Designing a minibinder for a Bacillales SDR oxidoreductase

An exposed β-strand poses a double chemical problem: its backbone needs hydrogen-bond partners, and the nonpolar side chains around it need cover from water. The site considered here, on an SDR family NAD(P)-dependent oxidoreductase from Bacillales, offers such a strand with helices nearby.

Target sequence: MFQHISLDTEPEGIYVINNAGVLAPNGPIDQNKTEDMIENLQVNLIAPMVITSHFVKHTKHIKTDKRIMNISSASAKYLLPSQSCYSTSKAALDSFSKSISLEQADQPYPVKIAAVYPGVIDTQLQTEIRSVRKEDFPTVDQFIQLEKEGRLQSAEVTAHLLIDLLNSEEFGQPPVVENLVPISG

Starting binder, 71 residues: RRPLRLPPELANISPFVRAMLEYINELGVGPVRVRFPRDIPGIGLIIVDFYVDDDDGRRRRRPIIIAINDR

All structures and outcomes here are model predictions, and none comes from an experiment.

At the start, the binder's third strand pairs with the target backbone from E12 to A20, while its first helix lies against target residues A155 to D164. Each round edits the reference, the best design so far.

Round 1. L27E+I65P: predicted binding deteriorates sharply versus the reference. On the binder's third strand, I65 hydrogen-bonds to the backbone of target G13 and Y15. Proline, which has no amide hydrogen, loses the G13 bond and the packing against target P11. In the helix, E27 gives up leucine's faint contact with target I163 and D164. Disrupted strand pairing is the likelier cause, though neither edit is tested alone.

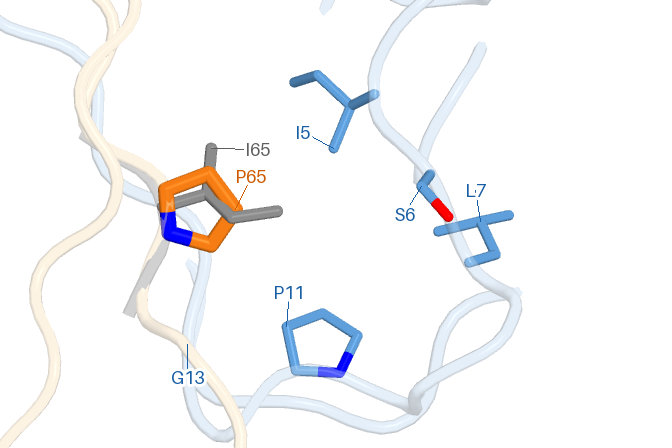
I65P near target I5, P11 and G13, with the old side chain gray, the new one orange and target residues blue. Dashes in these pictures mark polar contacts in a single prediction; some don't hold up in repeat predictions, and the text doesn't count them.

Round 2. The predicted affinity of the A67I variant, set against the reference, comes out ahead. Alanine on this strand offers only backbone bonds to target Y15 and I17. Isoleucine keeps them and reaches target F2, I5 and V16, probably helping by burying that hydrophobic patch. A67I is carried forward.

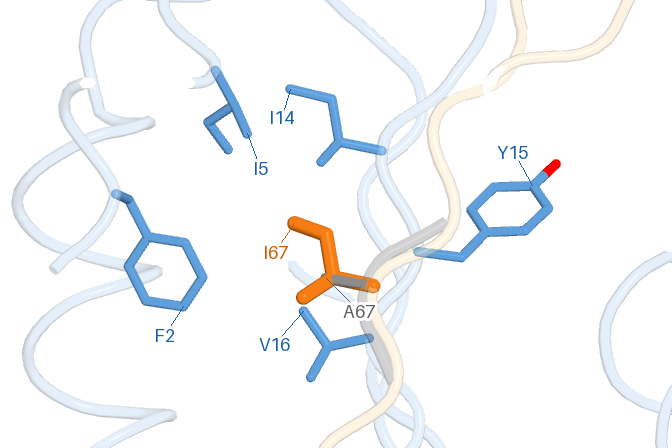
A67I beside target F2, I5 and V16.

Round 3. The I65R+I67L variant is predicted to keep its affinity. R65 trades packing on target P11 for contact with L7 and a hydrogen bond to the H4 backbone. L67 still covers target I5 and V16 but loses F2. Both preserve the strand pairing, which may explain the tolerance. Neither is kept.

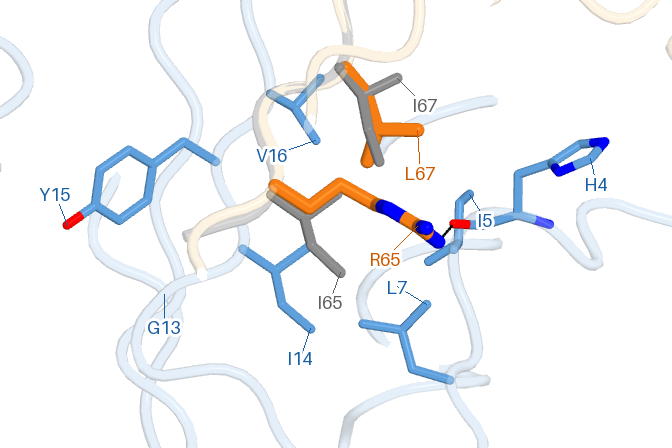
I65R+I67L among target H4, I5, L7 and V16.

Round 4. I40L: predicted binding holds steady. Isoleucine in this binder loop rests against target M1, which leucine only grazes. That contact seems to matter little, and I40 stays.

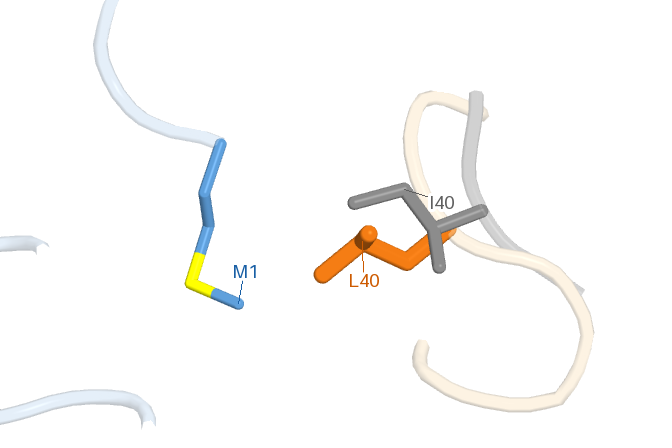
I40L next to target M1.

Round 5. The computed affinity of the L27Y variant comes out even with the reference. Leucine in the helix just brushes target I163 and N167, whereas the larger tyrosine lies against N167. Covering this polar residue brings no evident benefit, so L27 remains.

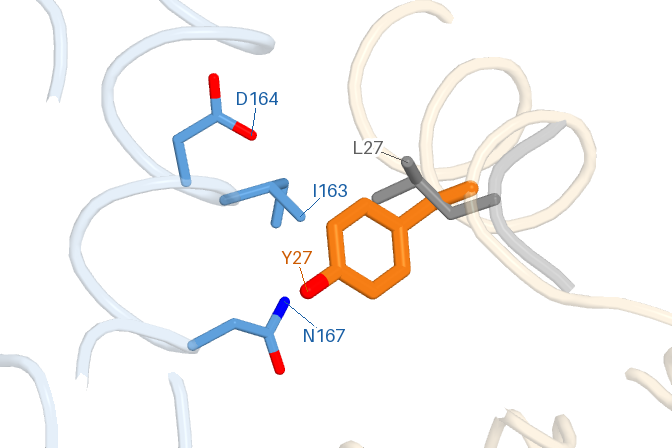
L27Y near target I163, D164 and N167.

Round 6. The N69A variant keeps its predicted affinity. Alanine gives up a hydrogen bond to target N18 and packing on I51, but retains the backbone bonds to I17, N19 and A20. The main chain appears to do the important work at this end of the strand. The reference is unchanged.

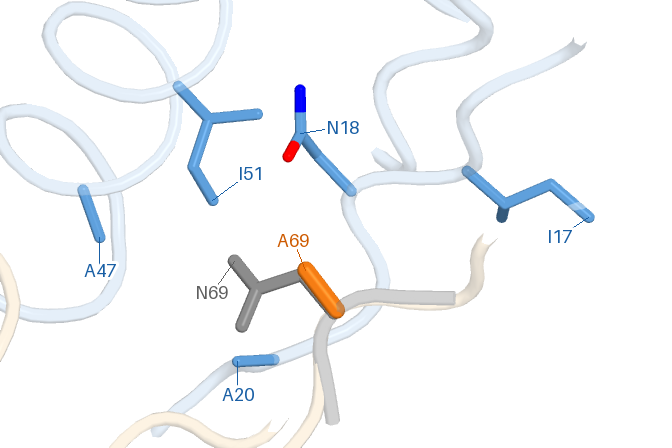
N69A with target I17, N18, A20 and I51.

Round 7. P63R: predicted binding improves over the reference, and the edit is kept. Proline pairs only with the backbone of target E12. Arginine pairs with G13 and Y15 and lies against L7 and P11, while binder R61 takes over E12. The pose has shifted, with the strand sliding two residues along its partner. Restoring an amide hydrogen at position 63 plausibly permits this longer pairing.

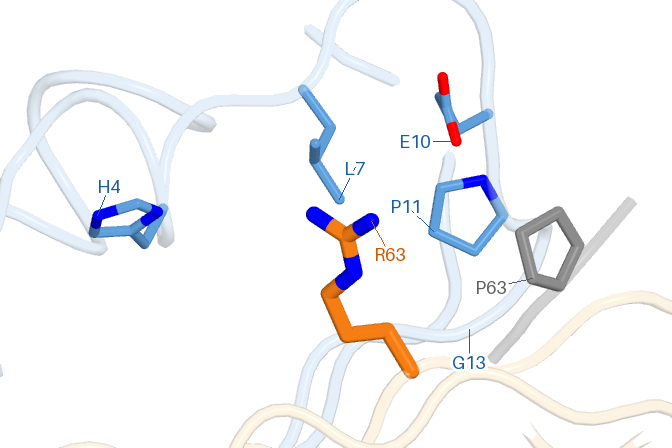
P63R near target L7, P11 and G13, with the old binder laid onto the new pose.

Round 8. Set against the new reference, the modelled affinity of the A19S variant comes out even. Both small side chains sit against target E156 from the binder helix. The hydroxyl finds no hydrogen-bond partner on the target, and A19 stays.

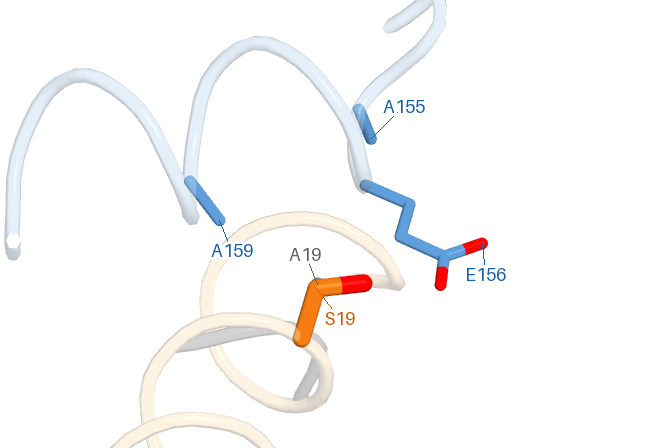
A19S facing target A155, E156 and A159.

Round 9. The I40T+R63D variant is expected to keep its affinity. T40 barely reaches target M1. D63 loses arginine's packing on target L7 and P11 but still pairs with G13 and Y15. Tolerance of a reversed charge suggests that the gain in round 7 owes more to the backbone than to arginine's side chain. Neither edit is adopted.

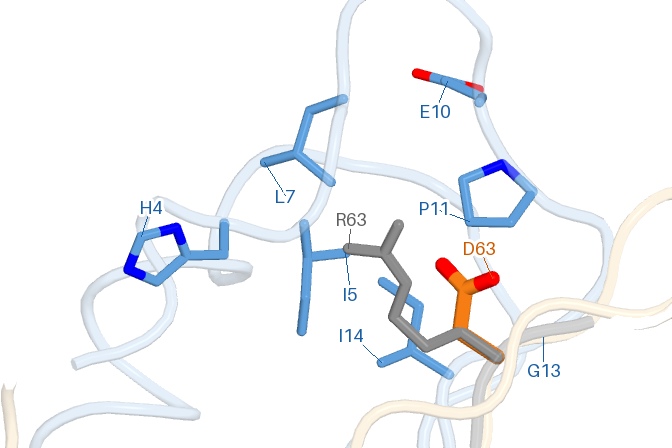
R63D beside target L7, P11 and G13.

Round 10. R62L+I66T: computed binding holds steady. On the third strand, leucine exchanges arginine's hydrogen bonds to target Y15 and N167 for packing on G13, still touching Y15. T66 largely withdraws from target I17. Binder R60 gains a salt bridge to target D65, so gains and losses may cancel. The reference stands.

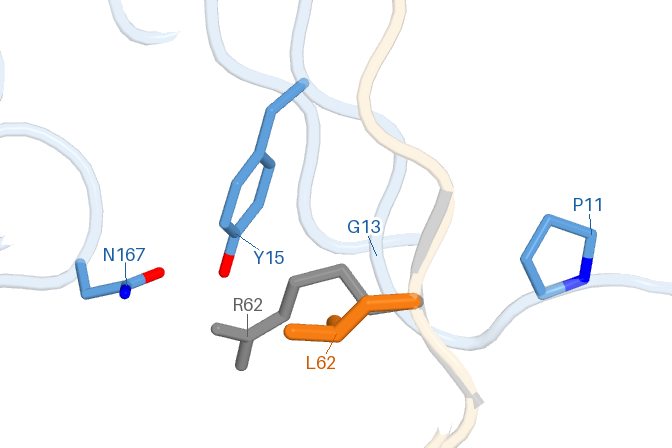
R62L among target G13, Y15 and N167.

Round 11. The predicted affinity of the F16I variant comes out level with the reference. Isoleucine in the binder helix keeps target T158 and A159, loses L162 and picks up A155. An aromatic ring seems unnecessary on this largely nonpolar surface, though F16 is retained.

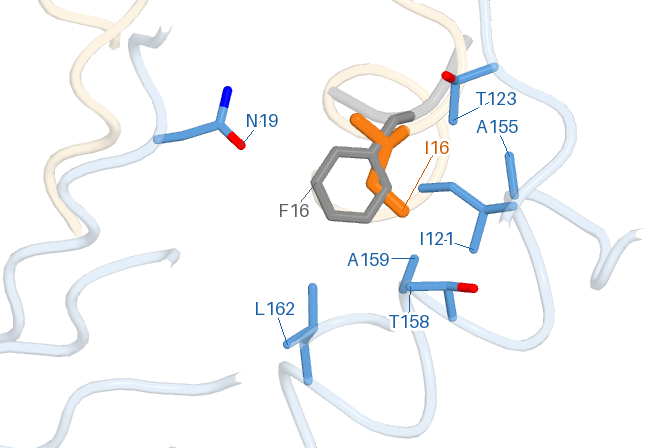
F16I against target A155, T158, A159 and L162.

Round 12. The R62I variant keeps its modelled affinity. Like leucine, isoleucine contacts target G13 and Y15 and forfeits the hydrogen bonds to Y15 and N167. Nonpolar contact apparently substitutes for them without surpassing them, so the reference stays.

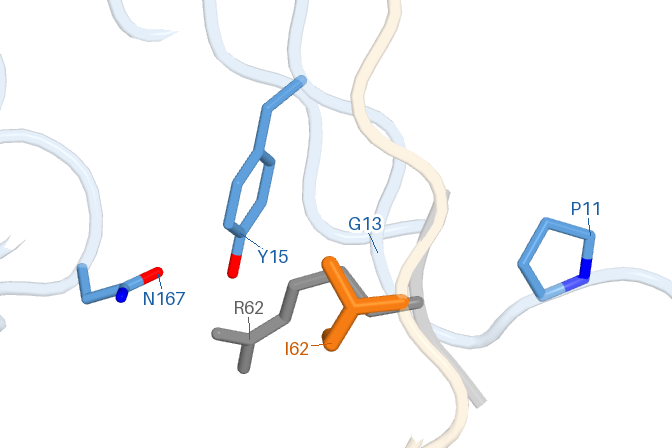
R62I near target G13, Y15 and N167.

Round 13. P37R+R62I: predicted binding improves over the reference, and both edits are carried forward. On the binder's first strand, R37 lies against target H4, as proline did. I62 rests on target Y15 without arginine's hydrogen bonds, and binder I40 gains contact with target I51. Since R62I alone is neutral, the benefit presumably comes from P37R or from the combination. The contacts do not clearly explain it.

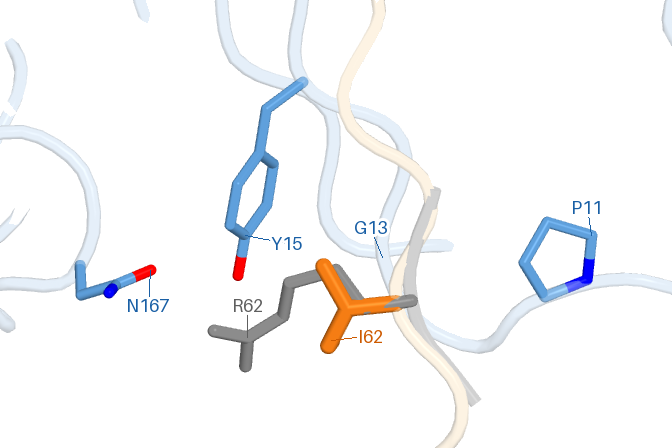
R62I with target P11, G13, Y15 and N167.

Round 14. The computed affinity of the F16M+I24V variant comes out even with the new reference. Flexible M16 covers target T158, A159 and L162 but loses A155, and the shorter V24 still reaches target I163. The helix keeps its hydrophobic face, which probably suffices. Neither edit is kept.

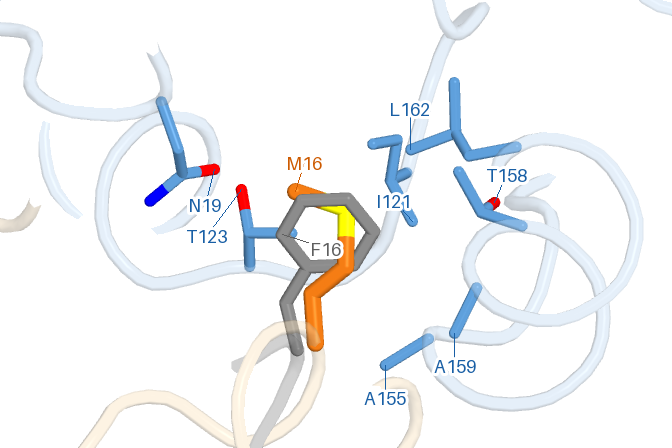
F16M facing target A155, T158, A159 and L162.

Round 15. The F16L+D39G variant is predicted to keep its affinity. Leucine covers the same target residues as methionine, and binder A19 now touches the vacated A155. In the binder loop, aspartate and glycine alike only skim target M1, so there seems little to lose. The reference stands.

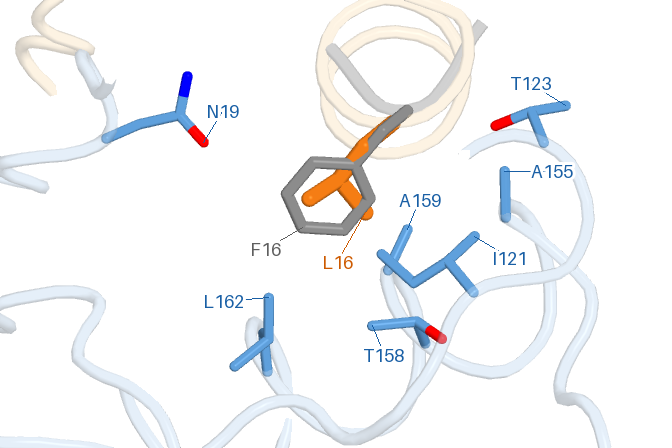
F16L beside target A155, T158, A159 and L162.

Round 16. R63N+R71N: modelled binding holds steady. N63 loses a hydrogen bond to the target I5 backbone but keeps the P11 contact and the pairing with G13 and Y15. At the binder's C-terminus, N71 gives up a salt bridge to target E39. Both lost interactions look dispensable, perhaps because water competes for them. The edits are set aside.

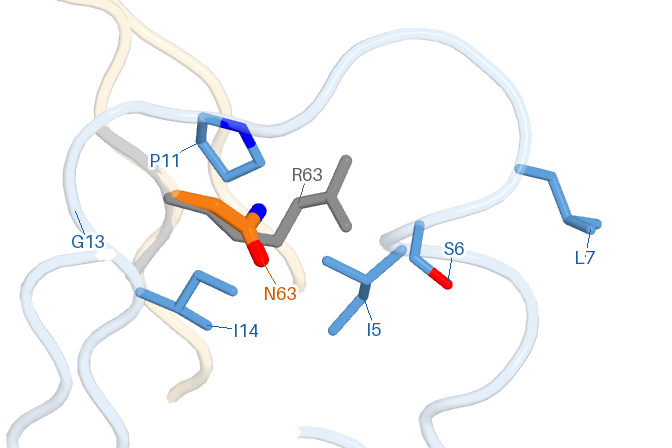
R63N near target I5, P11 and G13.

Round 17. The predicted affinity of the Y23Q variant comes out even. Tyrosine in the helix covers target H160, I163 and D164 and hydrogen-bonds to D164. Glutamine covers A159, H160 and I163 and bonds to H160 instead. Either seems to suit this mixed polar and nonpolar surface, and Y23 stays.

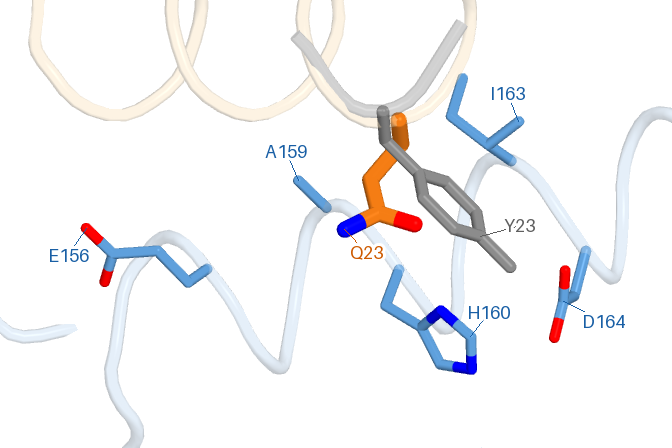
Y23Q among target A159, H160, I163 and D164.

The best design is that of round 13. It carries P37R+R62I+P63R+A67I and is predicted to bind far better than the start, with a confidently modelled interface.

Final binder: RRPLRLPPELANISPFVRAMLEYINELGVGPVRVRFRRDIPGIGLIIVDFYVDDDDGRRRRIRIIIIINDR

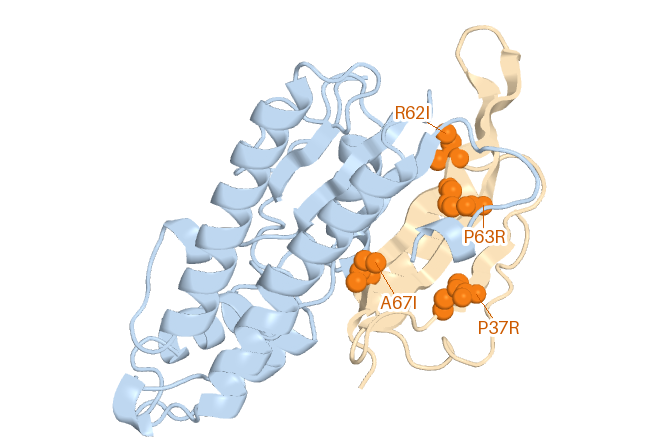
The final complex, with the target pale blue, the binder pale orange and side chains that differ from the start as orange spheres.

What does this target want? The predictions favor, above all, an uninterrupted partner strand, with binder positions 61, 63, 65 and 67 pairing along the target backbone from E12 to A20. Proline is best avoided in this stretch, whereas position 63 accepts arginine, aspartate or asparagine.

They also favor a sizeable aliphatic side chain over target F2, I5 and V16. I67 supplies it before the strand slides. In the final design I65 does, while I67 lies against target N18 and I51, so the tolerance of I65R in the earlier pose may no longer apply. Arginine at 37 is favored together with isoleucine at 62, which covers target Y15.

On the helix, the modelled interface uses hydrophobic residues at 16, 20 and 24 against target A155 to I163. Position 16 accepts phenylalanine, isoleucine, leucine or methionine, and position 23 takes either tyrosine or glutamine, each able to pack and hydrogen-bond. Peripheral hydrogen bonds and salt bridges appear negotiable, and the predictions give no reason to pursue them at the expense of backbone pairing or hydrophobic cover.